# A nanobody against a Rhipicephalus lipocalin

The nanobody covered a stretch of strands and adjoining loops on a lipocalin from the tick Rhipicephalus. The surface was rich in aromatic side chains, with an acidic loop in one part and a basic C-terminal segment in another.

The target sequence: MAGMFRITVLALIFTAARKFCNAAEVEAQETSKPNVFKEFWTNYTKVWTIWTTDDYYDCQWEAPANVSESGLQIATHFLYYNISYTWHRYWIFDKNNTLTSVEEPIGVYKRHLVYQNTSCAVLKVELWWFVNASGNNEEEPNDKDERTTTKPDEDGFESRCVASDREGKCLCNSRPHYKVLANDSATEDDLTDCIYAYNETRGRLFKSVKVYKPECKNTQRKYQLVRSH

The starting binder: QVQLVESGGGLVQAGGSLRLSCAASGSGYRIIFMGWYRQAPGKQRELVAVIDLEGDPVYADSVEGRSTISSDNAKNTVYLQLSSLKPEDTAVYYCNAVAIHRRHHMGLFAYWGQGTQVTVSS

Structure prediction before any mutation:
């Protein structure tokens, strides 16, 4: 009985130095079924963000391009001031029916399909951002002074951190957010089931903003800005 | 929060040139776009130029052909070179930055500098 206590104390000492990054997540079981986003983006050729708990993007819409077996490019369009923005981002059909962006300087975006029907869908969206294992990001110019711990936020969300491909850095998730997407042809009556699923999934802890109005379809800005990855 | 510090404004004669600088600092954000807007007395703030830090610039018609926006991403600094200056270029020039907050995932945030006066005399 006494020998068990001695081993436990030594184990605690050794684990304290490495608690910041967890081991890589357990891999999902591979299947022969296609990723759900491959079929989704084959069927949806122009979608509007109607409701969101996260980003304020006036008149946000997305269209797929270059759909392949391993991924696709998505063009995301939105308005900011008197500029129309277009972002091209490549996404990978990842394990566990996840749509995962290619790595960007900030980190990795992930999307999960919560609900869909023929007119609309609900997505869960996440950012997994790079964090220094030491709690200090002197290697990235835009990350100074940010706390890198996994402290809970105001609503009790606790970020999780896993090892990343970058030496000395973890990937840590932010609070997940949700979106209602609608096919370009959908009417408000077509969105009832998606809005219900969206409200059930986001709960009452998130703000929700309607970022689509009918005038979005006829709105143009004089100036255009395009970002490609 | 992102803080923006402009410099390089001042008095210049018509036909002259100026170089404006805007340095961004802060933590927890990734800056996506930086640019310049201007406001003359009694007028609304208007676009001058904007640059995606990984992409191409965009210029307002009023300055196209006589302005160049550029960035030094290592310093989070953007520059606006104005040439062939006219009295109608007299305004307060404001730096703008649009950023993503990494930790909170709160979407795009706009930040503004205090402004720098450019005065073009005839």
């Amino acid at each position: 009985m006494a020998g068990m206590f001695r081993i436990t104390v030594l184990a605690l000492i050794f684990t304290a130095a490495r608690k910041f990054c967890n081991a890589a997540e357990v891999e999902a079981q591979e299947t022969s079924k296609p990723n759900v986003f491959k079929e989704f983006w084959t069927n949806y050729t122009k979608v509007w963000t109607i409701w969101t708990t996260d980003d304020y993007y006036d008149c946000q819409w997305e269209a797929p391009a270059n759909v392949s077996e391993s991924g696709l490019q998505i063009a995301t369009h939105f308005l900011y001031y008197n500029i129309s923005y277009t972002w091209h981002r490549y996404w990978i059909f990842d394990k566990n029916n996840t749509l995962t962006s290619v790595e960007e300087p900030i980190g990795v975006y992930k999307r999960h399909l919560v609900y869909q029907n023929t007119s609309c869908a609900v997505l869960k969206v996440e950012l997994w951002w790079f964090v220094n294992a030491s709690g200090n990001n002197e290697e990235e110019p835009n990350d100074k002074d940010e706390r890198t711990t996994t402290k809970p936020d105001e609503d009790g969300f606790e970020s999780r951190c896993v090892a990343s491909d970058r030496e000395g850095k973890c990937l840590c998730n932010s609070r997940p957010h949700y979106k209602v997407l609608a096919n370009d042809s959908a009417t408000e009556d077509d969105l009832t089931d998606c809005i219900y699923a969206y409200n059930e999934t986001r709960g009452r802890l998130f703000k929700s903003v309607k970022v689509y109005k009918p005038e979005c379809k006829n709105t143009q800005r004089k100036y255009q800005l395009v970002r490609s990855h | 929060q992102v803080q923006l510090v402009e410099s390089g404004g001042g008095l210049v004669q018509a036909g002259g040139s100026l170089r404006l600088s805007c340095a961004a600092s802060g933590s927890g954000y990734r800056i996506i776009f930086m640019g310049w807007y201007r406001q003359a007395p009694g007028k609304q703030r208007e676009l001058v130029a904007v640059i995606d830090l990984e992409g191409d610039p965009v210029y307002a018609d009023s300055v196209e052909g006589r302005s160049t926006i550029s960035s030094d991403n290592a310093k989070n600094t953007v520059y606006l070179q104005l040439s062939s200056l006219k009295p109608e270029d007299t305004a307060v020039y404001y730096c703008n930055a649009v950023a993503i907050h990494r930790r909170h995932h709160m979407g795009l945030f706009a930040y503004w500098g205090q402004g720098t006066q450019v005065t073009v005399s005839s």

All structures and outcomes here were computed, and none was measured. Numbering is sequential along each chain, with no antibody scheme applied. Each mutant was compared with the template, meaning the best binder up to that point.

## CDR1 and the CDR3 loop

With G26->Y engineered into the binder, the target was predicted to find it an unchanged partner. The CDR1 glycine had no lasting contact, and the tyrosine only grazed target N142. The starting binder remained the template.

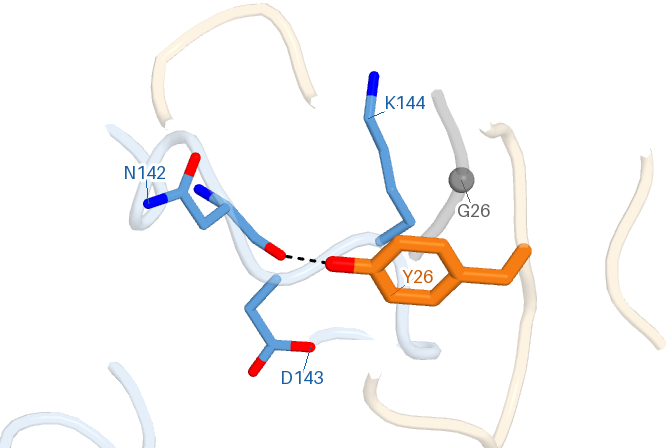
G26->Y near target N142, D143 and K144, with the old side chain in gray, the new one in orange and target residues in blue. The close-ups each come from a single predicted structure, whose polar contacts are dashed; the discussion ignores those that don't recur across predictions.

The change Y29->W left the binder's modelled hold neither tighter nor looser. Neither ring at this CDR1 position settled against the target, so the larger one presumably had nothing to work with. It was not kept.

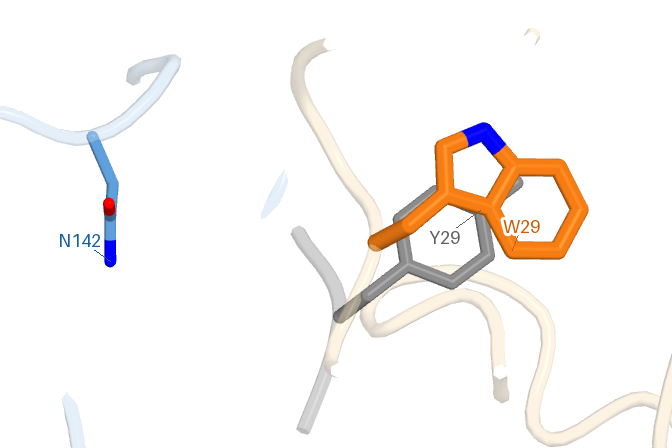
Y29->W, shown with target N142.

Carrying R103->Y, the binder was predicted to bind as before. The CDR3 arginine had rested on target W129, whereas the tyrosine only brushed W129, V131 and S174. Binder H105 also lost its hydrogen bond to target D54. Neither loss seemed to cost much, and the template stood.

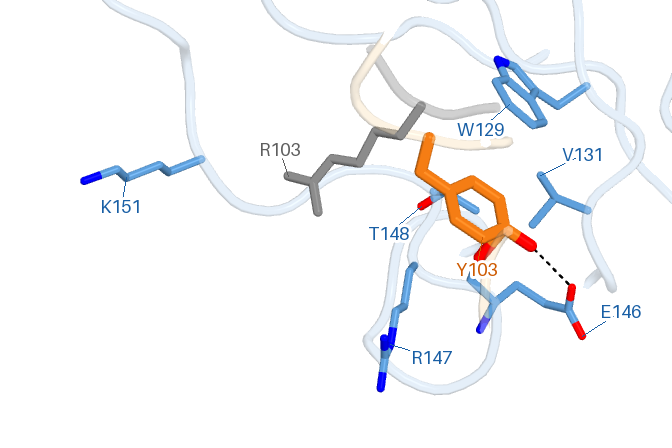
R103->Y, with target W129, V131 and R147 among the residues drawn.

The R30->P/V98->T/H104->F variant was expected to associate as readily as the template. In CDR1, proline gave up the arginine's packing against target P105 and I106. In CDR3, threonine stayed in loose contact, while phenylalanine lay against target D54, D55 and H177 and made a backbone hydrogen bond to target Y109. The histidine had only skimmed H177.

The binder also shifted on the target, and its D52 lost a salt bridge to target R227. Gains and losses may have cancelled, and the swaps were not kept.

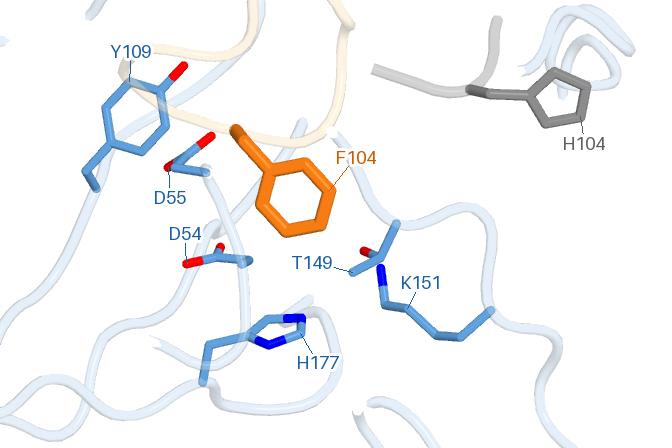
H104->F near target D54, D55, Y109 and H177, with the old binder laid onto the new pose.

## CDR2 and CDR3 across the aromatic strands

The predicted effect of L53->D/V98->L/H105->S was much stronger binding. In CDR2, an unengaged leucine became an aspartate that formed a salt bridge with target R227, while binder D52 lost its own. Binder V98 had hardly reached target Y80, but the longer leucine nestled against F78, Y80 and Y85. Binder H105 had hydrogen-bonded to target D54. The serine held that residue through its backbone and fitted against target V125, E126 and H177, and binder H104 gained a hydrogen bond to D54 as well.

Filling the aromatic patch and reseating the loop are both plausible reasons, but no swap was tested alone. This mutant became the template.

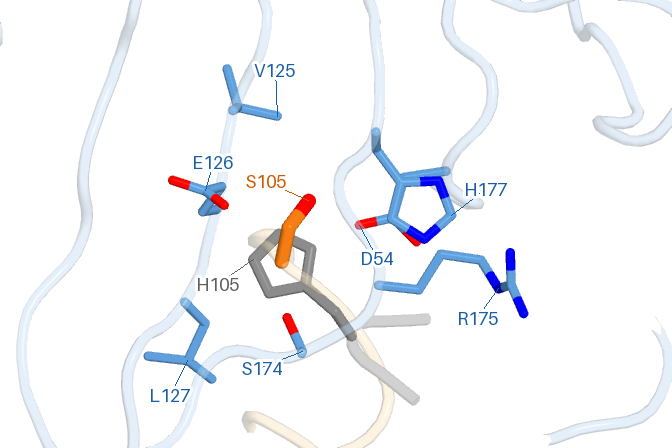
H105->S among target D54, V125, E126 and H177.

With Y59->G/I100->L/R103->Q built in, the target was predicted to find the binder much the same partner. Binder position 59, in CDR2, stayed at the fringe of target Y223. In CDR3, leucine kept the isoleucine's contacts with target W87 and I106 and added Y109, while glutamine gave up the arginine's salt bridge to target D145. Backbone hydrogen bonds from CDR3 to target D54 and Y57 also disappeared. The template was retained.

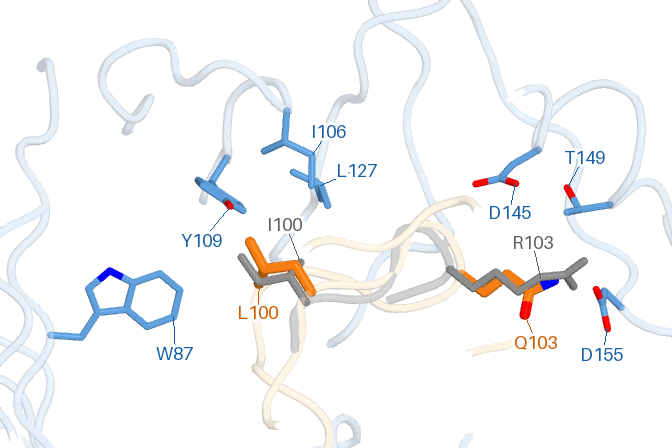
I100->L/R103->Q, with target W87, I106, Y109 and D145.

The change P57->A/M106->A tightened the binder's computed hold. The CDR2 proline had made no stable contact, and its replacement just reached target L225. The CDR3 methionine had leaned on target Y109, V125 and K179 and made a backbone hydrogen bond to D54, whereas alanine touched them only lightly.

Those local contacts do not explain the gain. However, binder E54 acquired hydrogen bonds to the backbone of target S228 and H229, and binder R102 paired with target E140, so the loops may have settled more comfortably. Both alanines were carried into the new template.

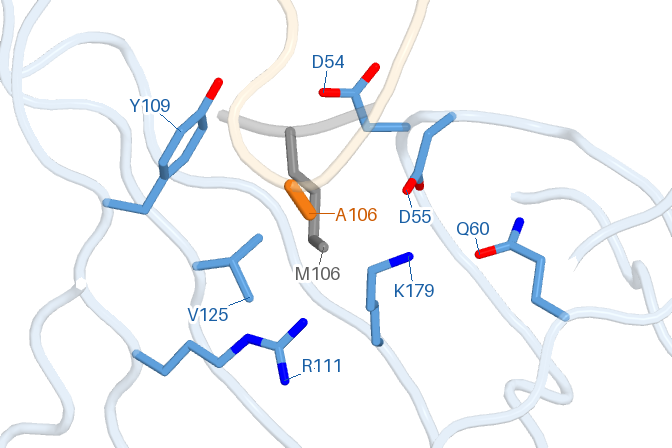
M106->A beside target D54, D55, Y109, V125 and K179.

## CDR1 beside Y85, W87 and R227 of the target

Carrying I32->D, the binder was predicted to bind less readily. The isoleucine had lain against target W87 and R227. The aspartate still met W87 and even formed a salt bridge with R227, but binder E54 lost its grip on target H229 and binder D61 its packing against target Y223.

Placing a carboxylate against a tryptophan probably costs hydration, and CDR2 already supplied acidic groups around R227. A new salt bridge need not pay for a lost hydrophobic contact. The swap was dropped.

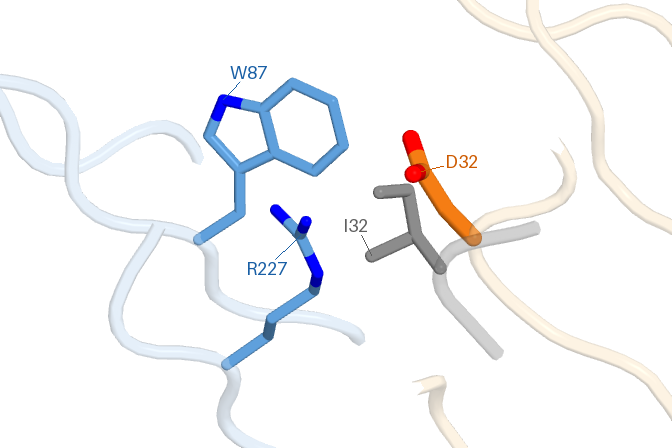
I32->D with target W87 and R227.

The G28->P/F33->D/I100->T variant was expected to associate less readily than the template. Binder position 28 was peripheral before and after. Binder F33 had spanned target Y85, L225 and R227, but aspartate retained only Y85, to which it hydrogen-bonded. In CDR3, threonine merely grazed target I106, where isoleucine had engaged W87, I106 and Y109. Binder E54 again let go of target H229.

Loss of nonpolar packing is a reasonable explanation, although the blame cannot be divided among the swaps. None was kept.

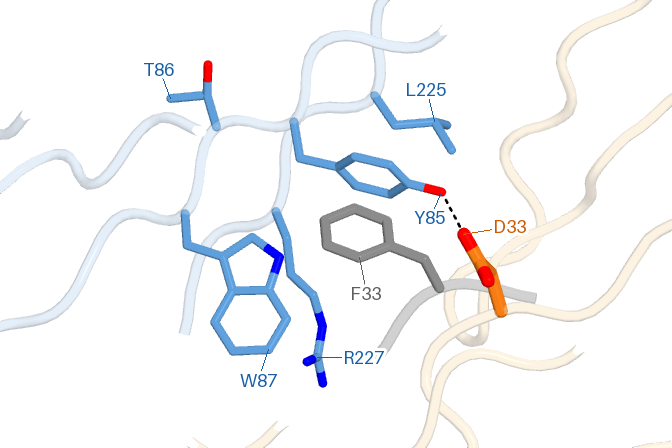
F33->D against target Y85, W87, L225 and R227.

## The acidic loop and the rim

The predicted effect of F109->H was stronger binding. This CDR3 phenylalanine had only brushed target Y57, whereas histidine sat against target D54 and D55. Binder R30 gained a hydrogen bond to the backbone of target E104, while binder L108 lost its packing against target Y57.

A polar ring probably suits neighbouring carboxylates better than a phenyl ring does, though no salt bridge was seen here. This single swap gave the new template.

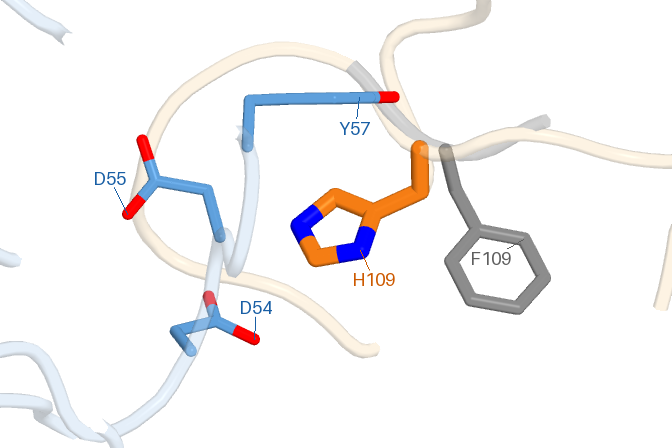
F109->H near target D54, D55 and Y57.

With S27->H engineered in, the target was predicted to find the binder an unchanged partner. The CDR1 serine had been free of the target, and histidine made only glancing contact with target D143, K144 and R147. CDR3 traded a backbone hydrogen bond to target S174 for bonds to R175 and H177, without evident benefit. The template stayed.

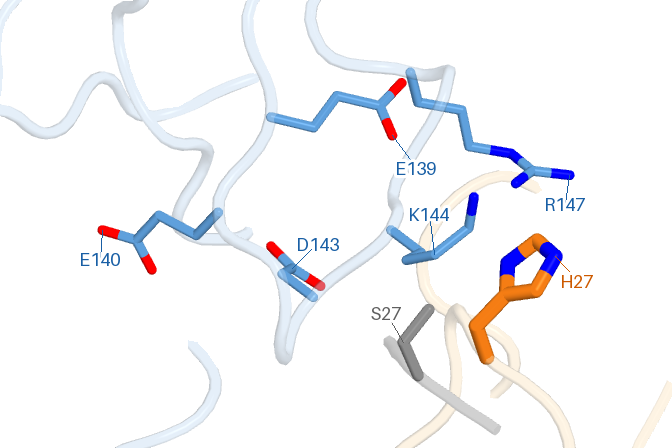
S27->H near target D143, K144 and R147.

The change G28->I/H109->A loosened the modelled hold. Isoleucine in CDR1 lost the glycine's faint contact with target W129. Alanine in CDR3 no longer sat against target D54 and only skimmed D55 and Y57. Binder R30 lost its bond to target E104, and binder I100 withdrew from target E103 and I106.

This fits the idea that binder position 109 benefits from both reach and polarity, but replacing the flexible glycine could also have hurt. Both swaps were discarded.

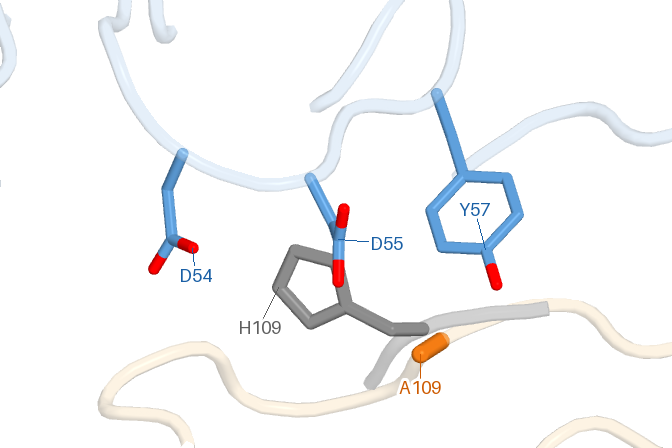
H109->A with target D54, D55 and Y57.

## Aliphatic side chains in CDR2 and CDR3

Carrying I51->L, the binder was predicted to bind as before. The CDR2 isoleucine had been at the edge of target L225, and leucine made no persistent contact. So marginal a contact was apparently dispensable, and the template was unchanged.

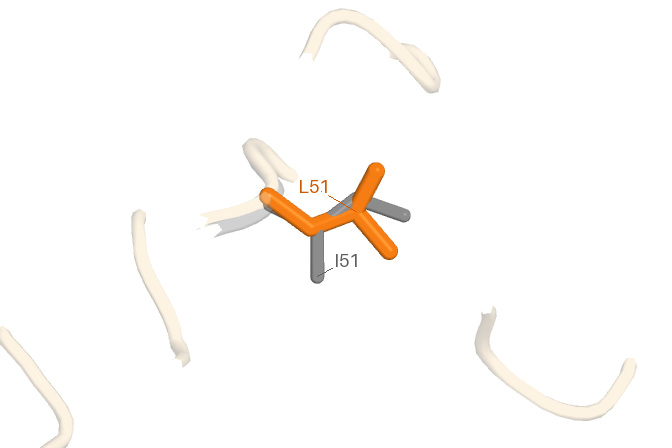
I51->L, with no target residue close enough to be drawn.

The I100->V variant was expected to associate as readily as the template. The CDR3 isoleucine had contacted target W87, E103, I106 and Y109, and the shorter valine kept only Y109. Binder R102 gained a backbone hydrogen bond to target W129 and a salt bridge to D143, which may have compensated. Isoleucine was retained.

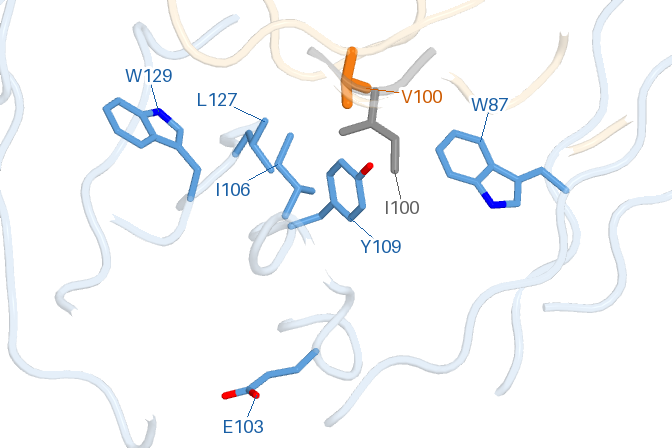
I100->V among target W87, E103, I106 and Y109.

## What the target wants

The best design combined L53->D/P57->A/V98->L/H105->S/M106->A/F109->H. Its interface was modelled with confidence, and it was predicted to bind far better than the starting binder.

Its sequence: QVQLVESGGGLVQAGGSLRLSCAASGSGYRIIFMGWYRQAPGKQRELVAVIDDEGDAVYADSVEGRSTISSDNAKNTVYLQLSSLKPEDTAVYYCNALAIHRRHSAGLHAYWGQGTQVTVSS

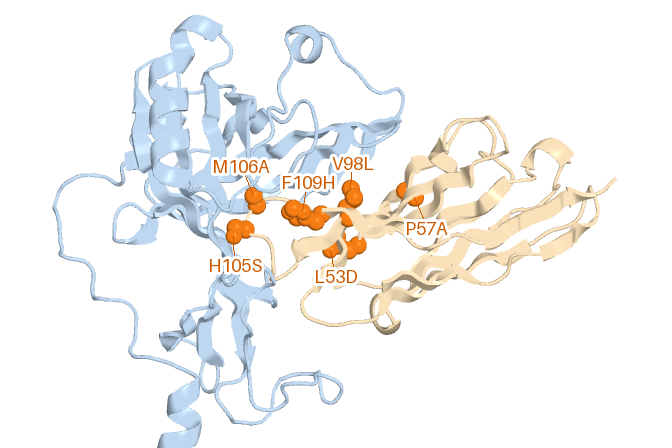
The whole final complex, with the target in pale blue, the binder in pale orange and side chains that differ from the start as orange spheres.

The predictions favored nonpolar cover over the target's strands. Binder F33, L98 and L108 served target F78, Y80, Y85 and W87, while binder position 100 appeared to tolerate isoleucine, leucine or valine. Binder Y37, L47, V50, V58 and W112 extended the cover to target Y81, I83, Y223 and L225, although these positions were never varied.

Around the target's basic C-terminal segment, the favored designs placed acidic groups in CDR2 and the framework, with binder D53 facing target R227 and binder D61 facing target K222. At target D54 and D55, they used histidines at binder positions 104 and 109, with small residues at 105 and 106 bonding through the backbone. Of the retained swaps, only F109->H was shown to help on its own.

The predictions argued against aspartate at binder position 32 and, less certainly, against polar replacements at 33 and 100 or alanine at 109. Larger side chains at binder positions 26, 27 and 29 brought no predicted gain.